Client: The target is the bacterial thiamine biosynthesis protein ThiS: MPSVHLTRHLYTFFPHLEGQTIVVEASTAGEVVAALERLAPGIGFYICDERGRLRTHVNIFVGKQMIRDRKGLTDAVAADDEVHILQALSGG

The starting nanobody is: QLQLVESGGGLVQAGGSMRLSCAASGSSSLRVVGWHRQAPGKQRELVAAILPRGTLYDDSVKGRFTISRDNTKNTVYLQMNSLKVEDTAVYYCARPRAGGGISYYWGQGTQVTVSS

Folding the sequences together gives this model.
């Protein structure tokens, strides 16, 4: 099961995820986000926009690779992958 | 089929207050709900959300808007105080739906118009 790492800001609202290894059953970036929503209801509001697409200030990395499909979130995720969900700090 | 219905919109003078309601048909619980708004020519934006363990607010409405839930009526409210002309928009409630990704069940919207 892939492991998931979140930006520290998200733990303010979902403290039960902090300090734990988050592992999910998922094979795509979209399924990672959906699994997170089931673990932490409402986390999707921070990650995705009103259309379910990745928000412009949010990035998802599978290992060291930024995902390519921000709209469909179809990028593959393997069972031994580390997935990072990060917020860009720029003012735009 | 789940349907979300917003109500409570209308015309109000700046400085006034209004309470919006979001109710669901066919659902037993509105555990996670977001209020969004869309002004003419702008993108729909999240305004407030109620979560199992807290609430969140856009900075533009903090201290003025309060989201709440009445579990006995299965209804989520948005209390809007100190309204400004900039708050004029169609307000939508949404419930997230997890599947192969994130999508939403949307209501049909309720118009809020703030006049100076």
């Amino acid at each position: 099961m892939p492991s998931v790492h979140l930006t520290r800001h998200l733990y303010t609202f979902f403290p039960h995820l902090e300090g734990q290894t988050i592992v999910v059953e998922a094979s795509t970036a979209g399924e990672v986000v959906a699994a997170l929503e089931r673990l932490a209801p409402g986390i999707g509001f921070y990650i995705c926009d009103e259309r379910g697409r990745l928000r412009t200030h949010v990035n998802i990395f599978v290992g060291k690779q930024m995902i390519r499909d921000r709209k469909g979130l179809t990028d593959a995720v393997a069972a031994d992958d580390e997935v990072h969900i990060l917020q860009a700090l720029s003012g735009g | 089929q789940l349907q979300l219905v917003e109500s409570g919109g209308g015309l109000v003078q700046a400085g006034g207050s209004m309470r919006l309601s979001c109710a669901a048909s066919g659902s037993s619980s509105l555990r996670v709900v977001g209020w969004h708004r869309q002004a003419p020519g702008k993108q729909r934006e999240l305004v407030a959300a109620i979560l199992p363990r807290g609430t969140l607010y856009d900075d533009s409405v903090k201290g003025r808007f309060t989201i709440s839930r009445d579990n006995t009526k299965n209804t989520v409210y948005l209390q809007m105080n100190s309204l400004k002309v900039e708050d004029t928009a169609v307000y939508y409630c949404a419930r997230p739906r997890a599947g192969g990704g994130i999508s939403y069940y949307w209501g049909q919207g309720t118009q809020v118009t703030v006049s100076s």

Consultant: All structures and binding effects here are computed rather than measured.

Client: The first trial is A49I/P96L/I102N. Binder Ala49 touches target Phe45, Pro96 touches target Glu37 and Phe45, and Ile102 meets target Val33, Glu37 and Cys48. Can I order it without losing binding?

Consultant: No, predicted binding drops. No reliable pose emerges, so the new contacts are unknown and no single swap takes the blame.

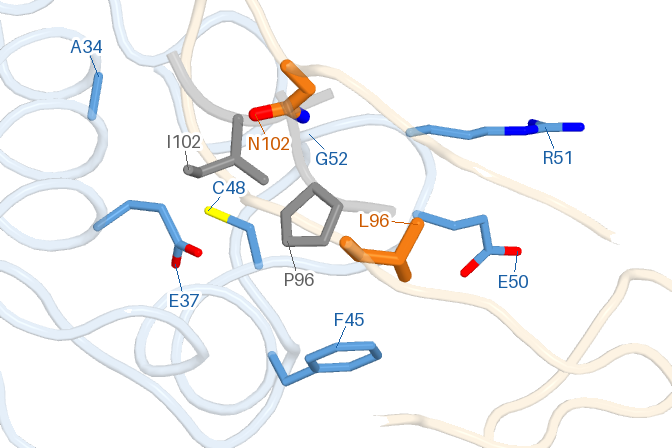
I102N and P96L near target Glu37, Phe45 and Cys48, with old side chains gray, new ones orange and target residues blue. These views use one predicted model apiece and draw its polar contacts as dashes; some don't hold up in repeat predictions, and the text doesn't count them.

Client: Binder Val32 touches target Pro41 and Phe45, while binder Gly54 has no steady partner. What is the net effect of V32A/G54S?

Consultant: A predicted gain in binding, making this the working design. Ala32 keeps only Pro41, and Ser54 grazes target Phe13. Either reduced bulk or the new contact might help.

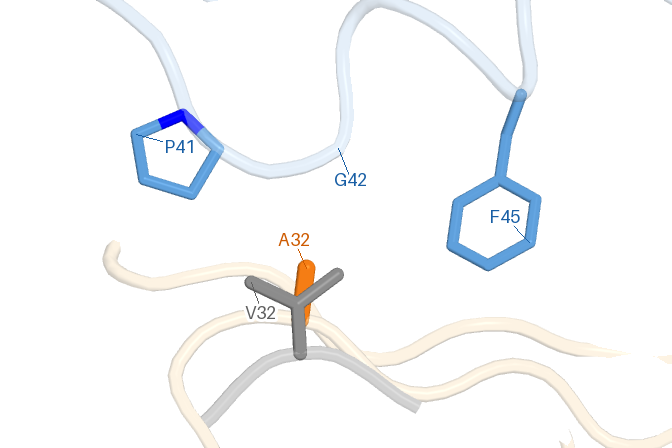
V32A beside target Pro41, Gly42 and Phe45.

Client: What affinity change is expected for P52I/I102T? Pro52 rests on target Pro41, and Ile102 on target Val33, Glu37, Gly44 and Cys48.

Consultant: A large decrease, with no dependable pose. Losing proline's rigidity or isoleucine's hydrophobic bulk could be responsible.

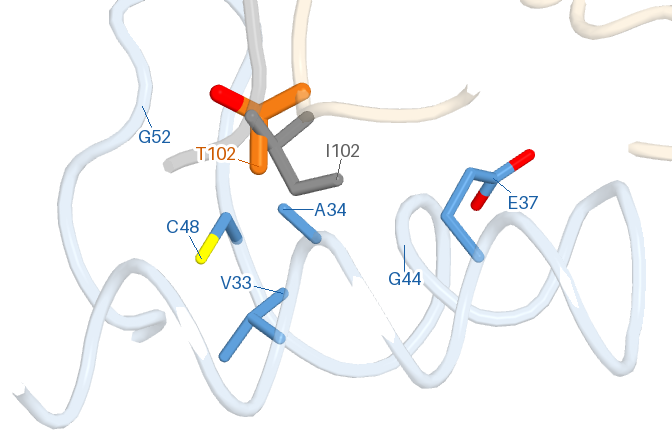
I102T among target Val33, Glu37, Gly44 and Cys48.

Client: Leu56, in CDR2, lies against target Tyr46. Can I safely order L56M?

Consultant: Yes, predicted binding holds steady. Methionine keeps Tyr46 and also reaches target Phe13, without evident benefit, so leucine stays.

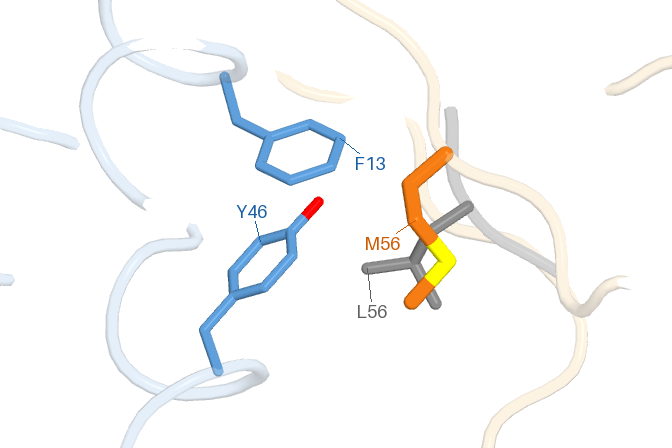
L56M beside target Phe13 and Tyr46.

Client: Gly99, in CDR3, brushes target Ala34 and Arg38. What does G99A do overall?

Consultant: It has no net predicted effect and is set aside. Ala99 brushes only Ala34, and binder Gly100 loses its backbone hydrogen bond to target Glu31, suggesting that bond is dispensable.

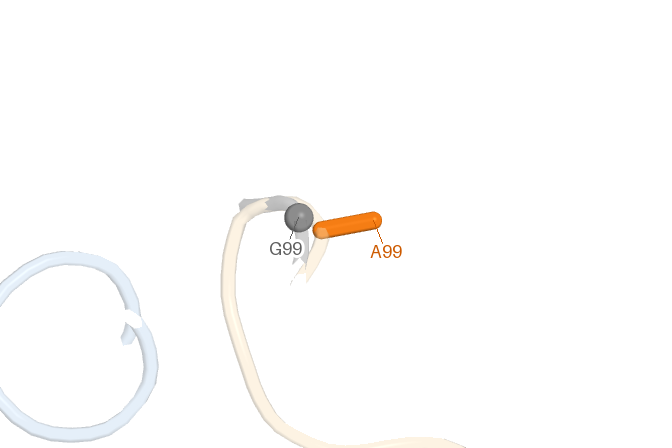
G99A, with no target residue close enough to draw.

Client: How should affinity change with L56M/A98M/I102W? Leu56 touches target Tyr46, Ala98 touches target Ala34, Glu37 and Arg38, and Ile102 covers the target's Val33 and Cys48 patch.

Consultant: A steep decrease is predicted, without a trustworthy pose. Since L56M alone is tolerated, crowding by one or both larger CDR3 residues seems likely.

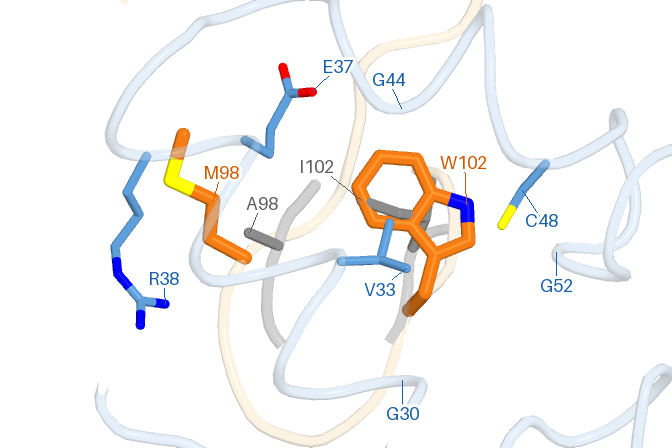
I102W and A98M near target Val33, Glu37, Arg38 and Cys48.

Client: Can I order L56I, changing the leucine on target Tyr46, without worry?

Consultant: Yes, binding is expected to hold, though the working design stays unchanged. Ile56 retains Tyr46, and binder Ser54 settles against target Phe13. A similar hydrophobic side chain apparently serves equally well.

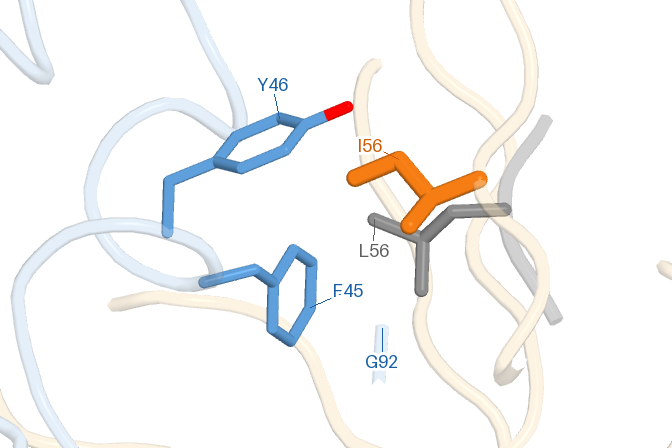
L56I near target Phe45, Tyr46 and Gly92.

Client: What is the net effect of P52N, replacing the CDR2 proline against target Pro41?

Consultant: A loss in predicted binding. Asn52 finds no lasting contact, probably because a polar amide poorly replaces the nonpolar fit between two proline rings.

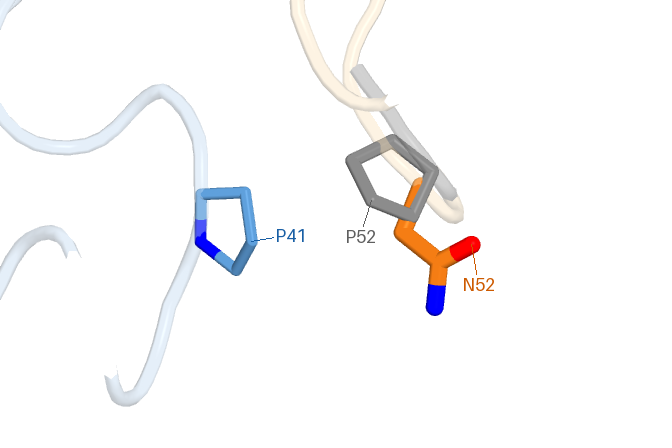
P52N beside target Pro41.

Client: Arg53, in CDR2, leans on target His16. What affinity change is expected for R53E?

Consultant: An increase, and the swap is kept. Glu53 touches target Pro15 and hydrogen-bonds to His16, while binder Ser54 presses against target Phe13. A carboxylate can accept a hydrogen bond from histidine, which plausibly explains the gain.

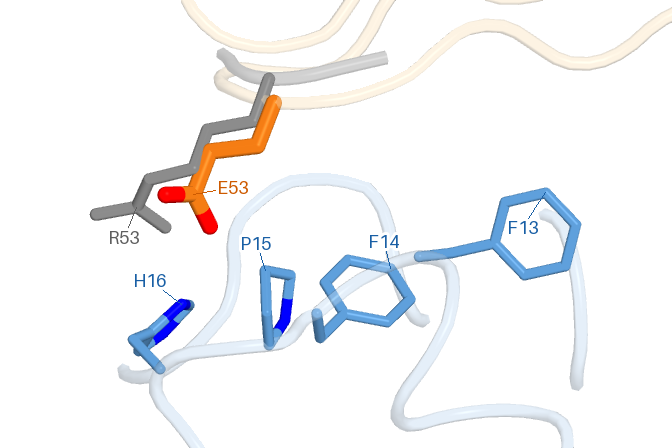
R53E beside target Phe13, Pro15 and His16.

Client: Is L51W/L56V/G100K safe to order? Leu51 touches target Phe14 and Gly42, Leu56 touches target Tyr46, and Gly100 bonds to target Glu31, backbone to backbone.

Consultant: No, predicted binding falls sharply, and the pose is uncertain. Tryptophan may be too large at 51, but that swap is not isolated.

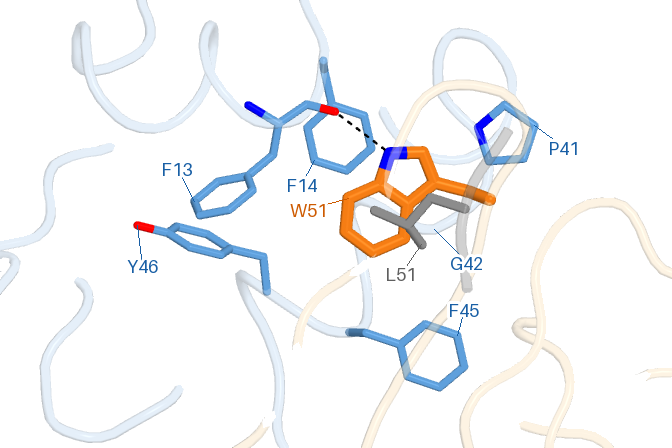
L51W among target Phe14, Gly42, Phe45 and Tyr46.

Client: What is the net effect of G100M, at the glycine bonded to target Glu31?

Consultant: None is predicted, so glycine stays. Met100 keeps the hydrogen bond, presumably because it uses only backbone atoms.

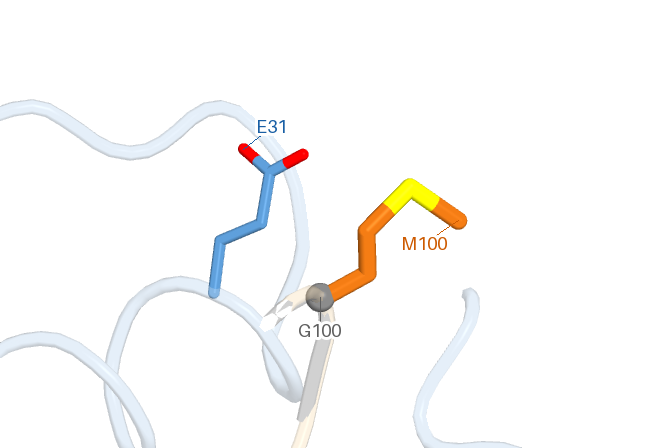
G100M beside target Glu31.

Client: Binder Arg31 touches target Pro41, Leu56 touches target Tyr46, and Gly99 skims target Ala34 and Arg38. What do you expect for affinity with R31E/L56M/G99E?

Consultant: A predicted increase, so all three join the working design. Binder Glu31 and Met56 keep the same partners, and Glu99 skims only Ala34. The backbone of binder Ala98 gains a hydrogen bond to target Arg38, while binder Gly100 loses its bond to target Glu31. The new bond or extra negative charge near Arg38 may help, but no swap can be credited alone.

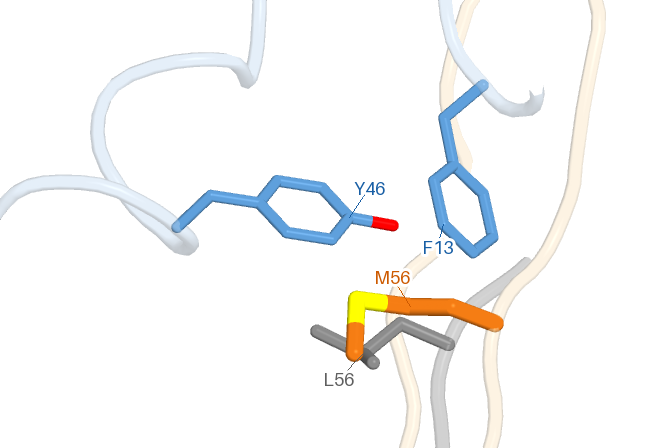
L56M near target Phe13 and Tyr46.

Client: Tyr104, in CDR3, contacts target Phe45 and Glu50 and hydrogen-bonds to the backbone of target Asp49. Can I order Y104I without losing binding?

Consultant: No, a large drop is predicted. Ile104 still touches Phe45 and Glu50 but loses the bond. Binder Trp106 gains a hydrogen bond to Glu50's backbone and binder Ala98 meets target Arg38, yet these don't compensate. Tyrosine's hydroxyl, ring or both probably matter.

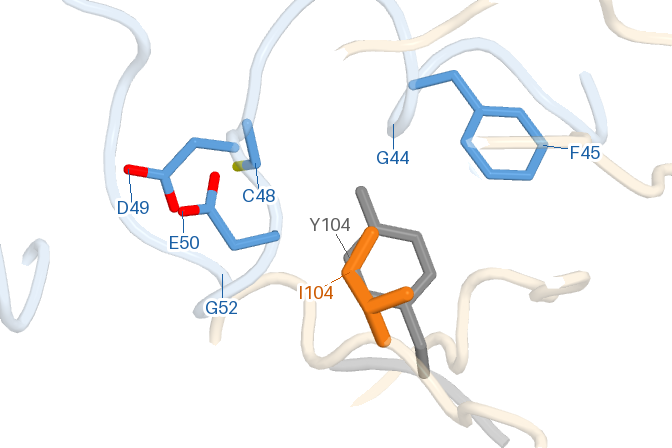
Y104I among target Phe45, Asp49 and Glu50.

Client: Binder Ala32 touches target Pro41, and Gly100 now grazes target Gly30, Glu31 and Ala34. What is the net effect of A32T/G100Y?

Consultant: A large loss in modelled binding. Both swaps add bulk, but without a reliable pose the cause is unclear.

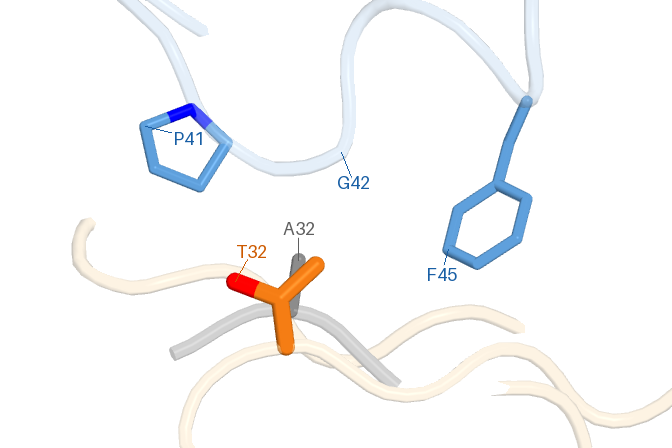
A32T beside target Pro41, Gly42 and Phe45.

Client: A32T/V33M/G100Y changes those same residues plus binder Val33, which lightly touches target Phe45. What is the expected affinity change?

Consultant: A decrease from the working design. Thr32 touches target Pro41, Met33 grazes Phe45, and Tyr100 makes a backbone hydrogen bond with target Glu31, while the binder's own Glu31 leaves Pro41. The loss is milder than with A32T/G100Y, suggesting methionine helps.

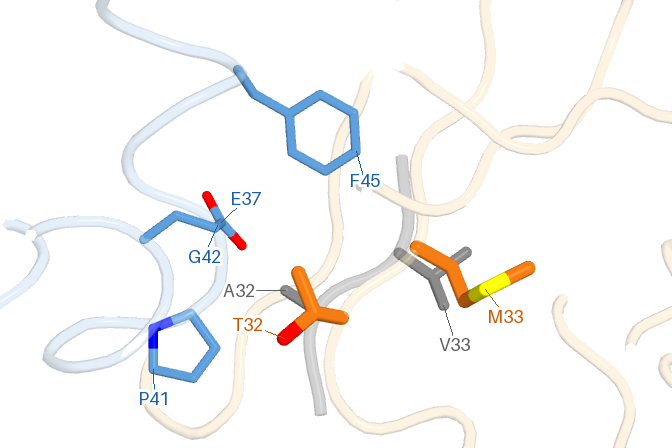
A32T and V33M near target Glu37, Pro41 and Phe45.

Client: Can I safely order I102W alone? That isoleucine sits against target Val33, Glu37, Gly44 and Cys48.

Consultant: No, predicted binding falls steeply, with no convincing pose. The site probably lacks room for tryptophan's double ring.

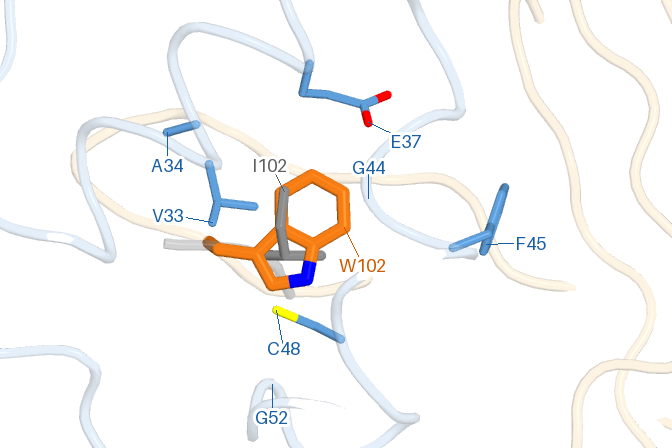
I102W among target Val33, Glu37, Gly44 and Cys48.

Client: What is the net effect of V33M alone, at the CDR1 valine grazing target Phe45?

Consultant: A predicted gain in binding, and it is kept. Met33 still only grazes Phe45, so the contacts don't explain the improvement.

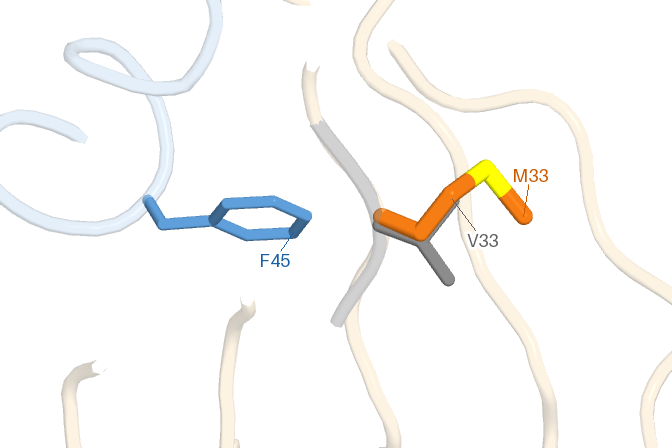
V33M beside target Phe45.

Client: Which design is best overall?

Consultant: R31E/V32A/V33M/R53E/G54S/L56M/G99E is predicted to bind far better than the start, with a confidently modelled interface: QLQLVESGGGLVQAGGSMRLSCAASGSSSLEAMGWHRQAPGKQRELVAAILPESTMYDDSVKGRFTISRDNTKNTVYLQMNSLKVEDTAVYYCARPRAEGGISYYWGQGTQVTVSS

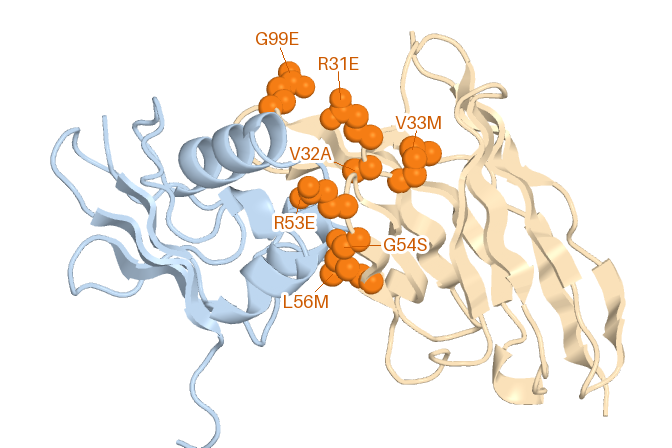
The final complex, with the target pale blue, the binder pale orange and changed side chains as orange spheres.

Client: What does this target want from a binder?

Consultant: The predictions favor covering target Phe45 with binder His36, Leu46, Ala49, Pro96 and Tyr104, while binder Arg44 and Trp106 meet target Glu50. In CDR3, they favor tyrosine at 104, bonding to the backbones of target Gly44 and Asp49, and a moderately sized hydrophobic residue at 102, such as isoleucine.

In CDR2, they favor proline at 52 against target Pro41 and a hydrogen-bond acceptor, glutamate, at 53 for target His16. Leucine, isoleucine or methionine at 56 all suit target Tyr46. In CDR1, methionine is preferred at 33. Binder Glu31, Ala32, Ser54 and Glu99 are supported only in combination.

Avoid tryptophan at 102, isoleucine at 104 and asparagine at 52. Extra bulk at 32, 51 or 98 also looks risky, though that evidence comes only from combined swaps.